Biochemist: The target is a NusA N-terminal domain-containing protein from Rhodobacterales.

Target sequence: MSFQNFTETLTAKAKSLDITIHDLLVEIEREIISETQENYGSQYEYRVKINQDKGRLQLAQVLEVIEFVTDPNRQLSLDKAISLDPTLKVGDLVANQIEPIIPNTAQKYFEFQQLKIENLKINEL

Starting minibinder: MLERVYRIDSDEFGTLTLFVFRRRDTGRLFYILRYRDRDYRFFFNPRSGNWVGAARPRNRRERELFIDLHFFFLDVVEVLRRRQ

This is the structural model for those sequences.
Amino acid sequence: MSFQNFTETLTAKAKSLDITIHDLLVEIEREIISETQENYGSQYEYRVKINQDKGRLQLAQVLEVIEFVTDPNRQLSLDKAISLDPTLKVGDLVANQIEPIIPNTAQKYFEFQQLKIENLKINEL
Amino acid sequence: MLERVYRIDSDEFGTLTLFVFRRRDTGRLFYILRYRDRDYRFFFNPRSGNWVGAARPRNRRERELFIDLHFFFLDVVEVLRRRQ
């Protein structure tokens, strides 16, 4: 249900707007980034991925590990980094998963709640 | 201490290897995803409830790849979680 509804919804909307699905996804990503910026700050580097095959929305904040933090919105202190994982060092780039904020204008694209990740083949060695 | 090793076959990245370690001092898991001779580190932050990835990219291409692999890793751990 959820995968079909997501793809069908995107296709129908793109057709009604006379744009490609790609262009529609770009606009949806922009709306999500804008809402994220309003809630978490506009100076952060956010990355979003909309997995249209799975109906999965993923959001991450990108931070640089630095010894003396001058901007906690873009930087992670070495002391905090080490408490997360002792292998982190100054100069590392960190991607921190965060919960996506879906604006009202985009909610209809994500009304399905089923998220399936069916096509990874993972075998223990 | 190495606890598990997985082979991952994916459409986007082809074959990857995931190494799962358990830290003896904390009992926490630590993940290394190996892709094309490079290692990408991942771990769970119990305070935030969020997954964290780390790498040292040398250029914009490597930076974008790391971010893509971070999102891919989130899918991997979700698949593993669902199989439990």

All structures and binding effects here are computed estimates, untested by experiment.

The first candidate is p.Glu12Gln/p.Phe66Trp. The binder's loop residue Glu12 forms a salt bridge with target Lys49, and its helical Phe66 rests on target Leu93 and Ala95. Upgrade or downgrade?

Structural biologist: A large predicted downgrade. Gln12 loses the bridge. Trp66 adds contacts with target Val62 and Val94, but binder Arg63 leaves Leu93. The bigger ring may crowd its neighbors, though the two mutations' effects can't be separated here.

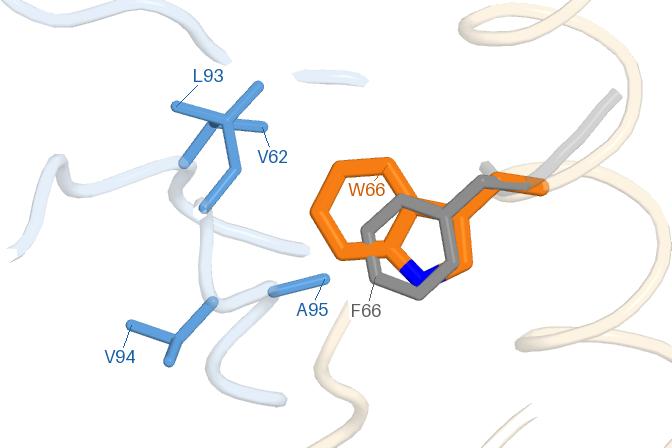
The p.Phe66Trp site with target Val62, Leu93, Val94 and Ala95, showing the old side chain gray, the new one orange and the target blue. Each close-up shows one of several predicted models, with close polar atoms joined by dashes; the text follows the consensus of the predictions, so the two can differ.

Biochemist: Arg7, in the binder's first strand, pairs backbones with target Asn123 and touches Leu125; helical Glu64 bridges to target Arg47. Would p.Arg7Trp/p.Glu64Tyr hold more firmly?

Structural biologist: No, less firmly in the model. Trp7 keeps both contacts, while Tyr64 only grazes Arg47. The lost charge pair is a plausible cause.

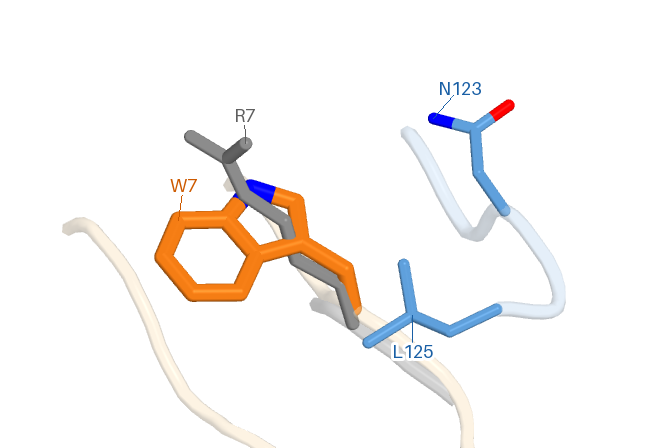
The p.Arg7Trp site with target Asn123 and Leu125.

Biochemist: Ala54, in the fifth strand, hardly reaches target Leu88 and Leu93. Does p.Ala54Val bind more tightly or more loosely?

Structural biologist: Neither; predicted binding is similar. Valine meets target Leu88 and Asp92, but binder Arg41 trades Asp92 for Asp85, so gains and losses may cancel.

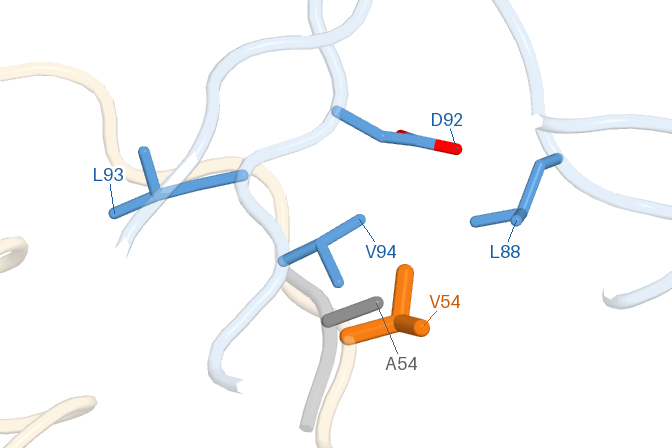
The p.Ala54Val site with target Leu88, Asp92, Leu93 and Val94.

Biochemist: Leu74 on the helix lies against target Gln97. After p.Leu74Gln, does the binder attach better?

Structural biologist: No, about as before, by prediction. Gln74 hydrogen-bonds to target Gln58 and Gln97, while binder Asp75 loses its bond to Gln58. That looks like an exchange without net gain.

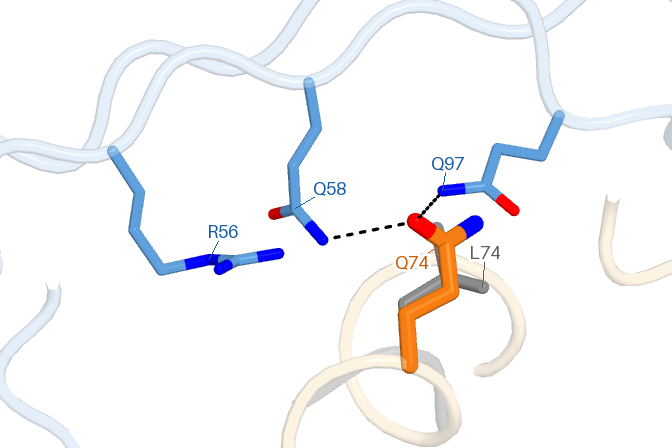
The p.Leu74Gln site with target Arg56, Gln58 and Gln97.

Biochemist: Arg41, in the fourth strand, bonds to target Thr87's backbone and bridges to Asp92. Is p.Arg41Gly a step up or down?

Structural biologist: A sideways move in the model. Glycine makes no lasting contact, so those interactions appear dispensable, perhaps because water competes for them.

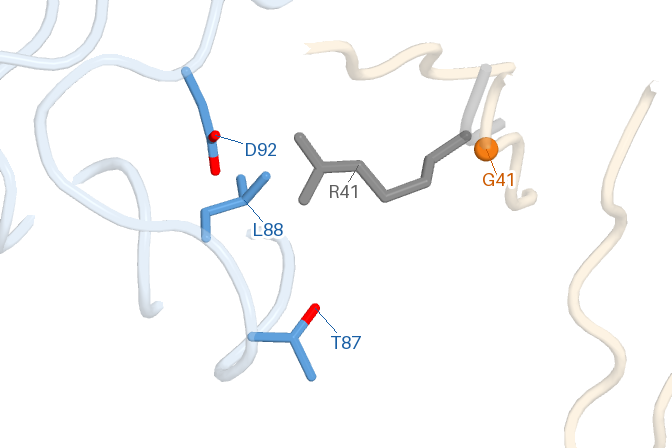
The p.Arg41Gly site with target Thr87, Leu88 and Asp92.

Biochemist: Helical Arg63 bridges to target Glu45, touches Leu93 and sits near the like-charged Arg47, which is binder Glu64's partner. Would p.Arg63Ile/p.Glu64Gly grip more firmly?

Structural biologist: No, the computed grip is far weaker. Ile63 keeps only Leu93 and Gly64 loses contact. Both salt bridges go, and glycine may also destabilize the helix.

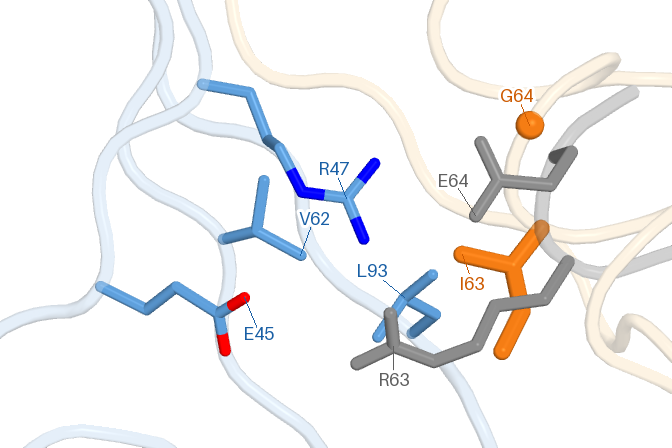
The p.Arg63Ile/p.Glu64Gly sites with target Glu45, Arg47, Val62 and Leu93.

Biochemist: Arg83, at the helix's end, leans on target Ile122 and bonds to its backbone. Is p.Arg83Met tighter or looser?

Structural biologist: Neither; it is expected to bind about as well. Methionine still covers Ile122, suggesting the hydrogen bond adds little.

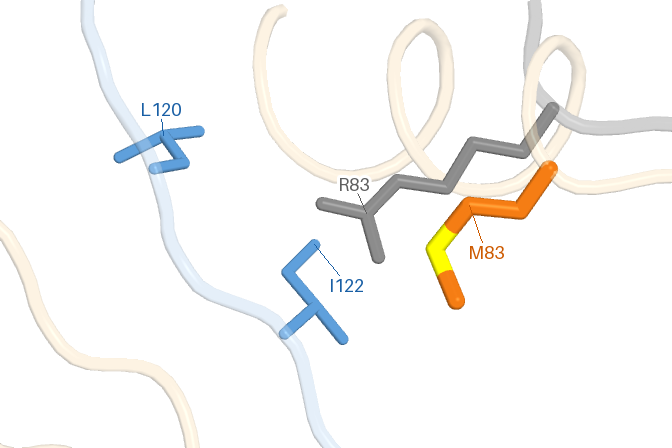
The p.Arg83Met site with target Leu120 and Ile122.

Biochemist: First-strand Asp9 pairs backbones with target Lys121. Fifth-strand Asn50 touches target Gln97 and bonds to its backbone. Does p.Asp9Glu/p.Asn50Lys attach better?

Structural biologist: Yes, it is predicted to, and it becomes the current lead. Glu9 keeps the pairing. Lys50 gives up the hydrogen bond but stays against Gln97 and bridges to target Glu99. That charge pair may explain the gain, though neither mutation is tested alone.

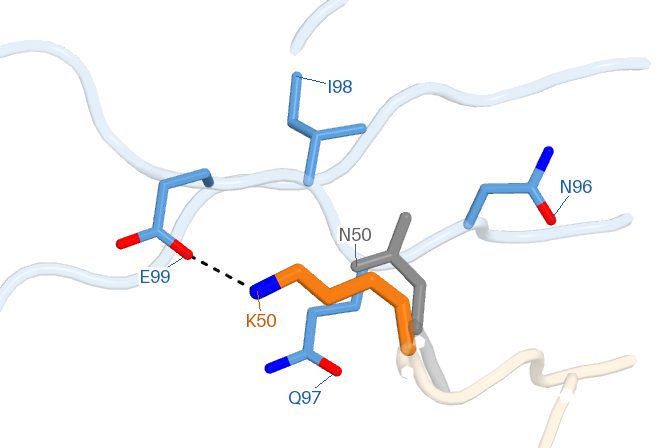
The p.Asn50Lys site with target Asn96, Gln97, Ile98 and Glu99.

Biochemist: In that lead, loop residue Asp11 touches and hydrogen-bonds to target Asn119. Is p.Asp11Glu an upgrade or a downgrade?

Structural biologist: Neither, in the prediction. The longer acid makes the same contacts, so the loop seems to accommodate either length.

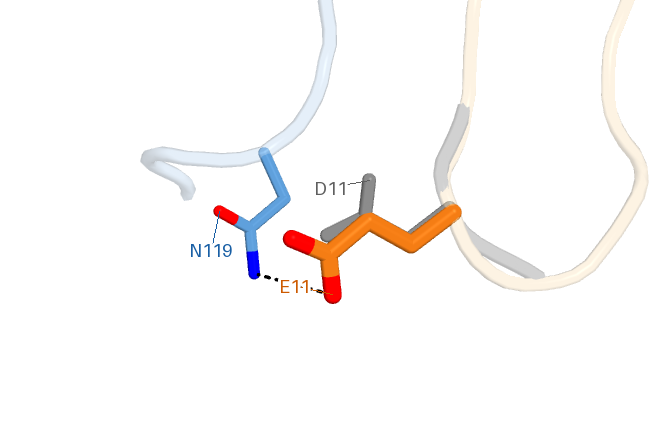
The p.Asp11Glu site with target Asn119.

Biochemist: Fifth-strand Ala55 pairs backbones with target Leu93. With Asp11 also changed, would p.Asp11Glu/p.Ala55Gly hold more firmly?

Structural biologist: No, the modeled hold is about as firm. Gly55 keeps the pairing. Glu11 now leaves Asn119 and approaches the like-charged target Glu118, suggesting the Asn119 bond matters little.

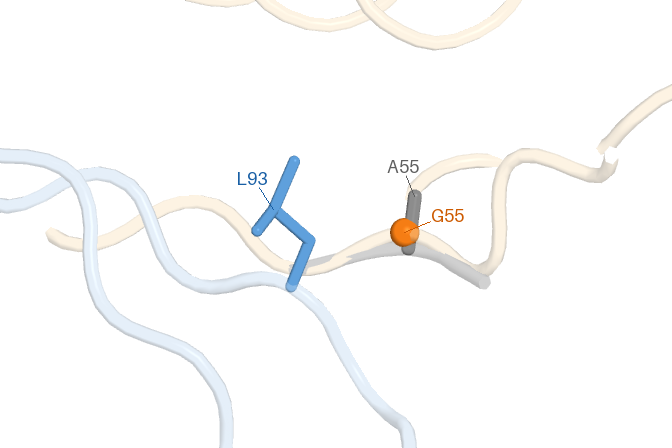
The p.Ala55Gly site with target Leu93.

Biochemist: And p.Ala55Gly alone, at that Leu93 pairing: tighter or looser than the current lead?

Structural biologist: Predicted binding is much the same. The backbone bond persists, and binder Arg56 settles against target Asp92. The methyl group seems unnecessary.

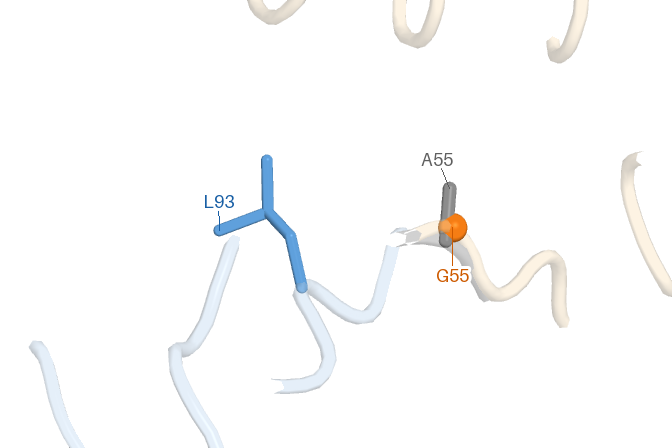
The lone p.Ala55Gly mutation with target Leu93.

Biochemist: First-strand Ile8 sits against target Ile122. Does p.Ile8Val improve attachment?

Structural biologist: No, the estimate hardly moves. Valine still reaches Ile122 and, being branched and hydrophobic like isoleucine, probably suits the strand equally.

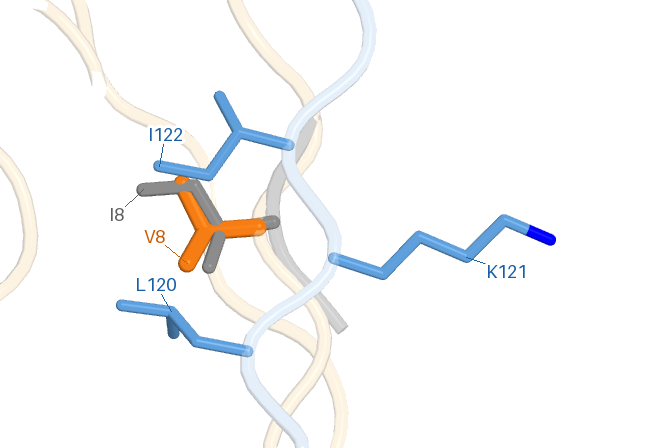
The p.Ile8Val site with target Leu120, Lys121 and Ile122.

Biochemist: Helical Ile67 lies against target Arg47, and in the starting design also Val62. Is p.Ile67Gln a gain or a loss?

Structural biologist: A large predicted loss. Gln67 hydrogen-bonds to Arg47, but binder Asp68 replaces Glu64 as that arginine's salt-bridge partner, and binder Phe71 loses target Val48. A nonpolar side chain here probably keeps the helix seated.

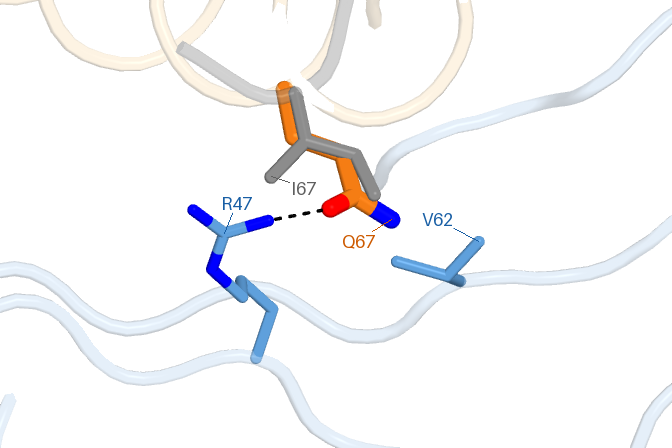
The p.Ile67Gln site with target Arg47 and Val62.

Biochemist: Back to Glu12 and its bridge to target Lys49. Would p.Glu12Ala hold more firmly?

Structural biologist: No, about as firmly in the model, although alanine makes no lasting contact. The bridge seems expendable, which casts suspicion on Trp66 in the first candidate.

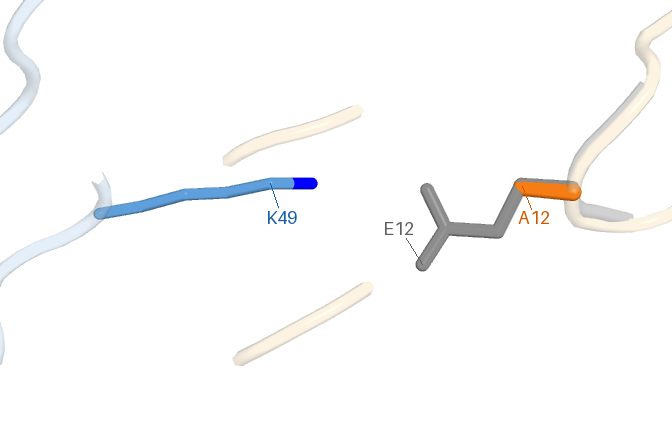
The p.Glu12Ala site with target Lys49.

Biochemist: Arg7 contacts target Asn123 and Leu125, and Arg83 contacts target Ile122. Is p.Arg7Gly/p.Arg83Lys tighter or looser?

Structural biologist: Neither, as computed. Both lose their side-chain packing but keep their hydrogen bonds to the target backbone. Position 7 seems to work through its main chain, pointing toward Tyr64 as the earlier liability.

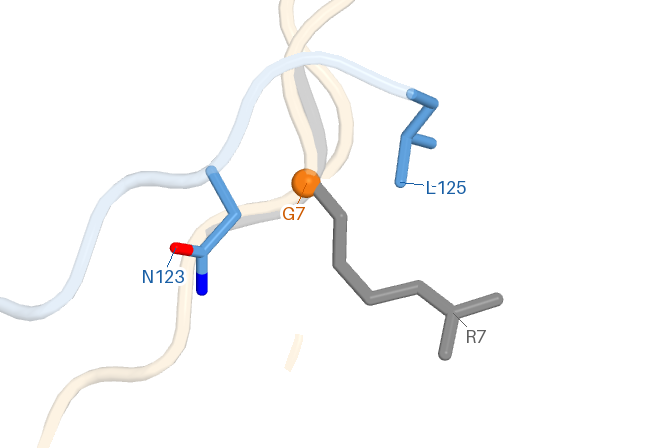
The p.Arg7Gly site with target Asn123 and Leu125.

Biochemist: Loop residue Ser10 just brushes target Asn119 and Leu120. Does p.Ser10Tyr attach better?

Structural biologist: No, predicted attachment is similar. Tyrosine lies against both and target Ile117, but binder Glu78 leaves Ile117 and Glu12 loses its bridge, possibly offsetting the gain.

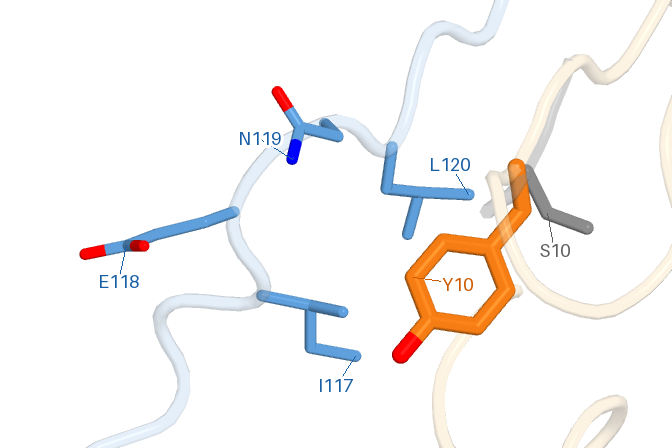
The p.Ser10Tyr site with target Ile117, Glu118, Asn119 and Leu120.

Biochemist: Take Glu12, partner of target Lys49, together with Leu74, against target Gln97. Is p.Glu12Leu/p.Leu74Lys an upgrade or a downgrade?

Structural biologist: A steep downgrade in the model. Leu12 touches target Glu118 and Lys74 stays on Gln97, while binder Phe71 loses target Arg47 and Val48. Since Ala12 and Gln74 are each tolerated, I suspect the positive charge near target Arg56, though Leu12 may contribute.

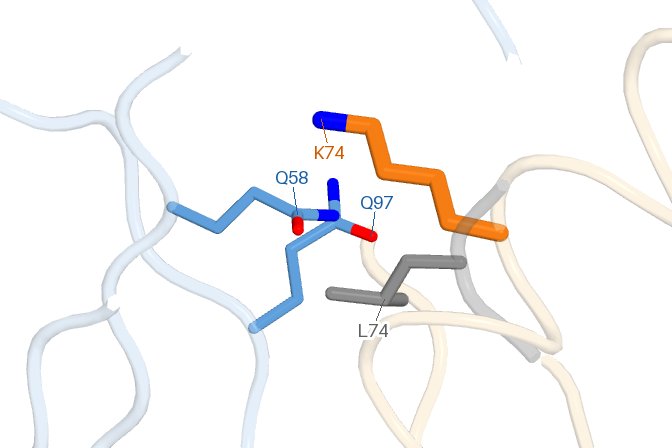
The p.Leu74Lys site with target Gln58 and Gln97.

Biochemist: Phe66 covers target Leu93 and Ala95. Would p.Phe66Leu grip more firmly?

Structural biologist: No, the expected grip is about the same. Leucine keeps only Leu93, which apparently suffices; this site may tolerate shrinking better than growing.

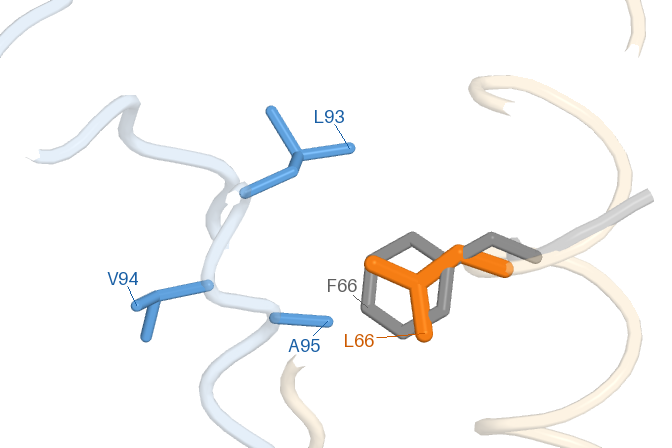
The p.Phe66Leu site with target Leu93, Val94 and Ala95.

Biochemist: Helical Asp68 has no stable contact with the target. Does p.Asp68Arg bind more tightly or more loosely than the current lead?

Structural biologist: More tightly, by prediction, so it becomes the lead. Arg68 has no stable contact either, so the contacts don't explain the gain. Asp68 pairs with target Arg47 or Lys49 in three poorly faring candidates, and removing it might discourage those arrangements, but that is speculation.

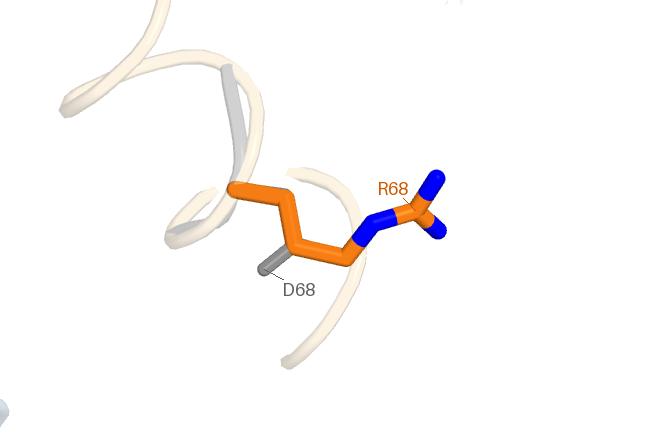
The p.Asp68Arg site, with no target residue near enough to draw.

Biochemist: Which design is best overall?

Structural biologist: The one carrying p.Asp9Glu/p.Asn50Lys/p.Asp68Arg, predicted to bind far better than the start, with a confidently modeled interface.

Final sequence: MLERVYRIESDEFGTLTLFVFRRRDTGRLFYILRYRDRDYRFFFNPRSGKWVGAARPRNRRERELFIRLHFFFLDVVEVLRRRQ

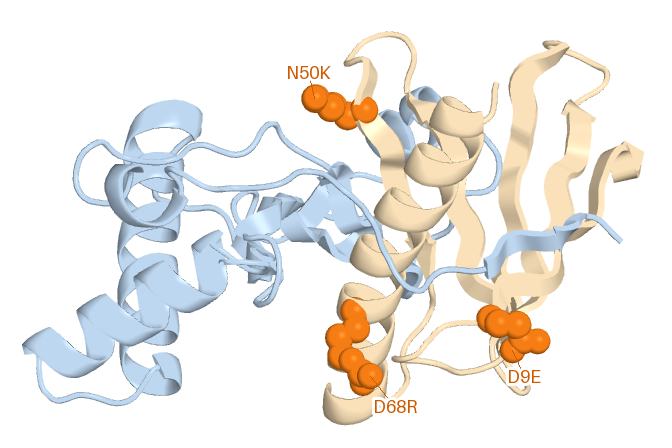
The final complex, target pale blue and binder pale orange, with side chains that differ from the start as orange spheres.

Biochemist: What does this target want from a binder?

Structural biologist: The predictions favor backbone pairing along two target edges: binder residues 5, 7 and 9 with Leu125, Asn123 and Lys121, and binder residues 51, 53 and 55 with Gln97, Ala95 and Leu93. Side chains at 7 and 55 appear optional.

On the binder's helix, they favor nonpolar Ile67 against target Arg47, phenylalanine or leucine at 66 over target Leu93, and leucine or neutral glutamine at 74. Binder Phe71 spans the target strands around Val48 and Leu59, while Val76, Val79 and Leu80 cover target Ile122, though none of these four binder positions is varied.

For charge, they favor keeping binder Arg63 and Glu64 opposite target Glu45 and Arg47, Lys50 facing target Glu99 (tested only alongside Glu9), and Arg68. The salt bridges from binder positions 12 and 41 seem dispensable.

The clearest thing to avoid is a polar glutamine at 67. Losing Glu64 or introducing Trp66 or Lys74 also looks unfavorable, although each appears only in paired mutations.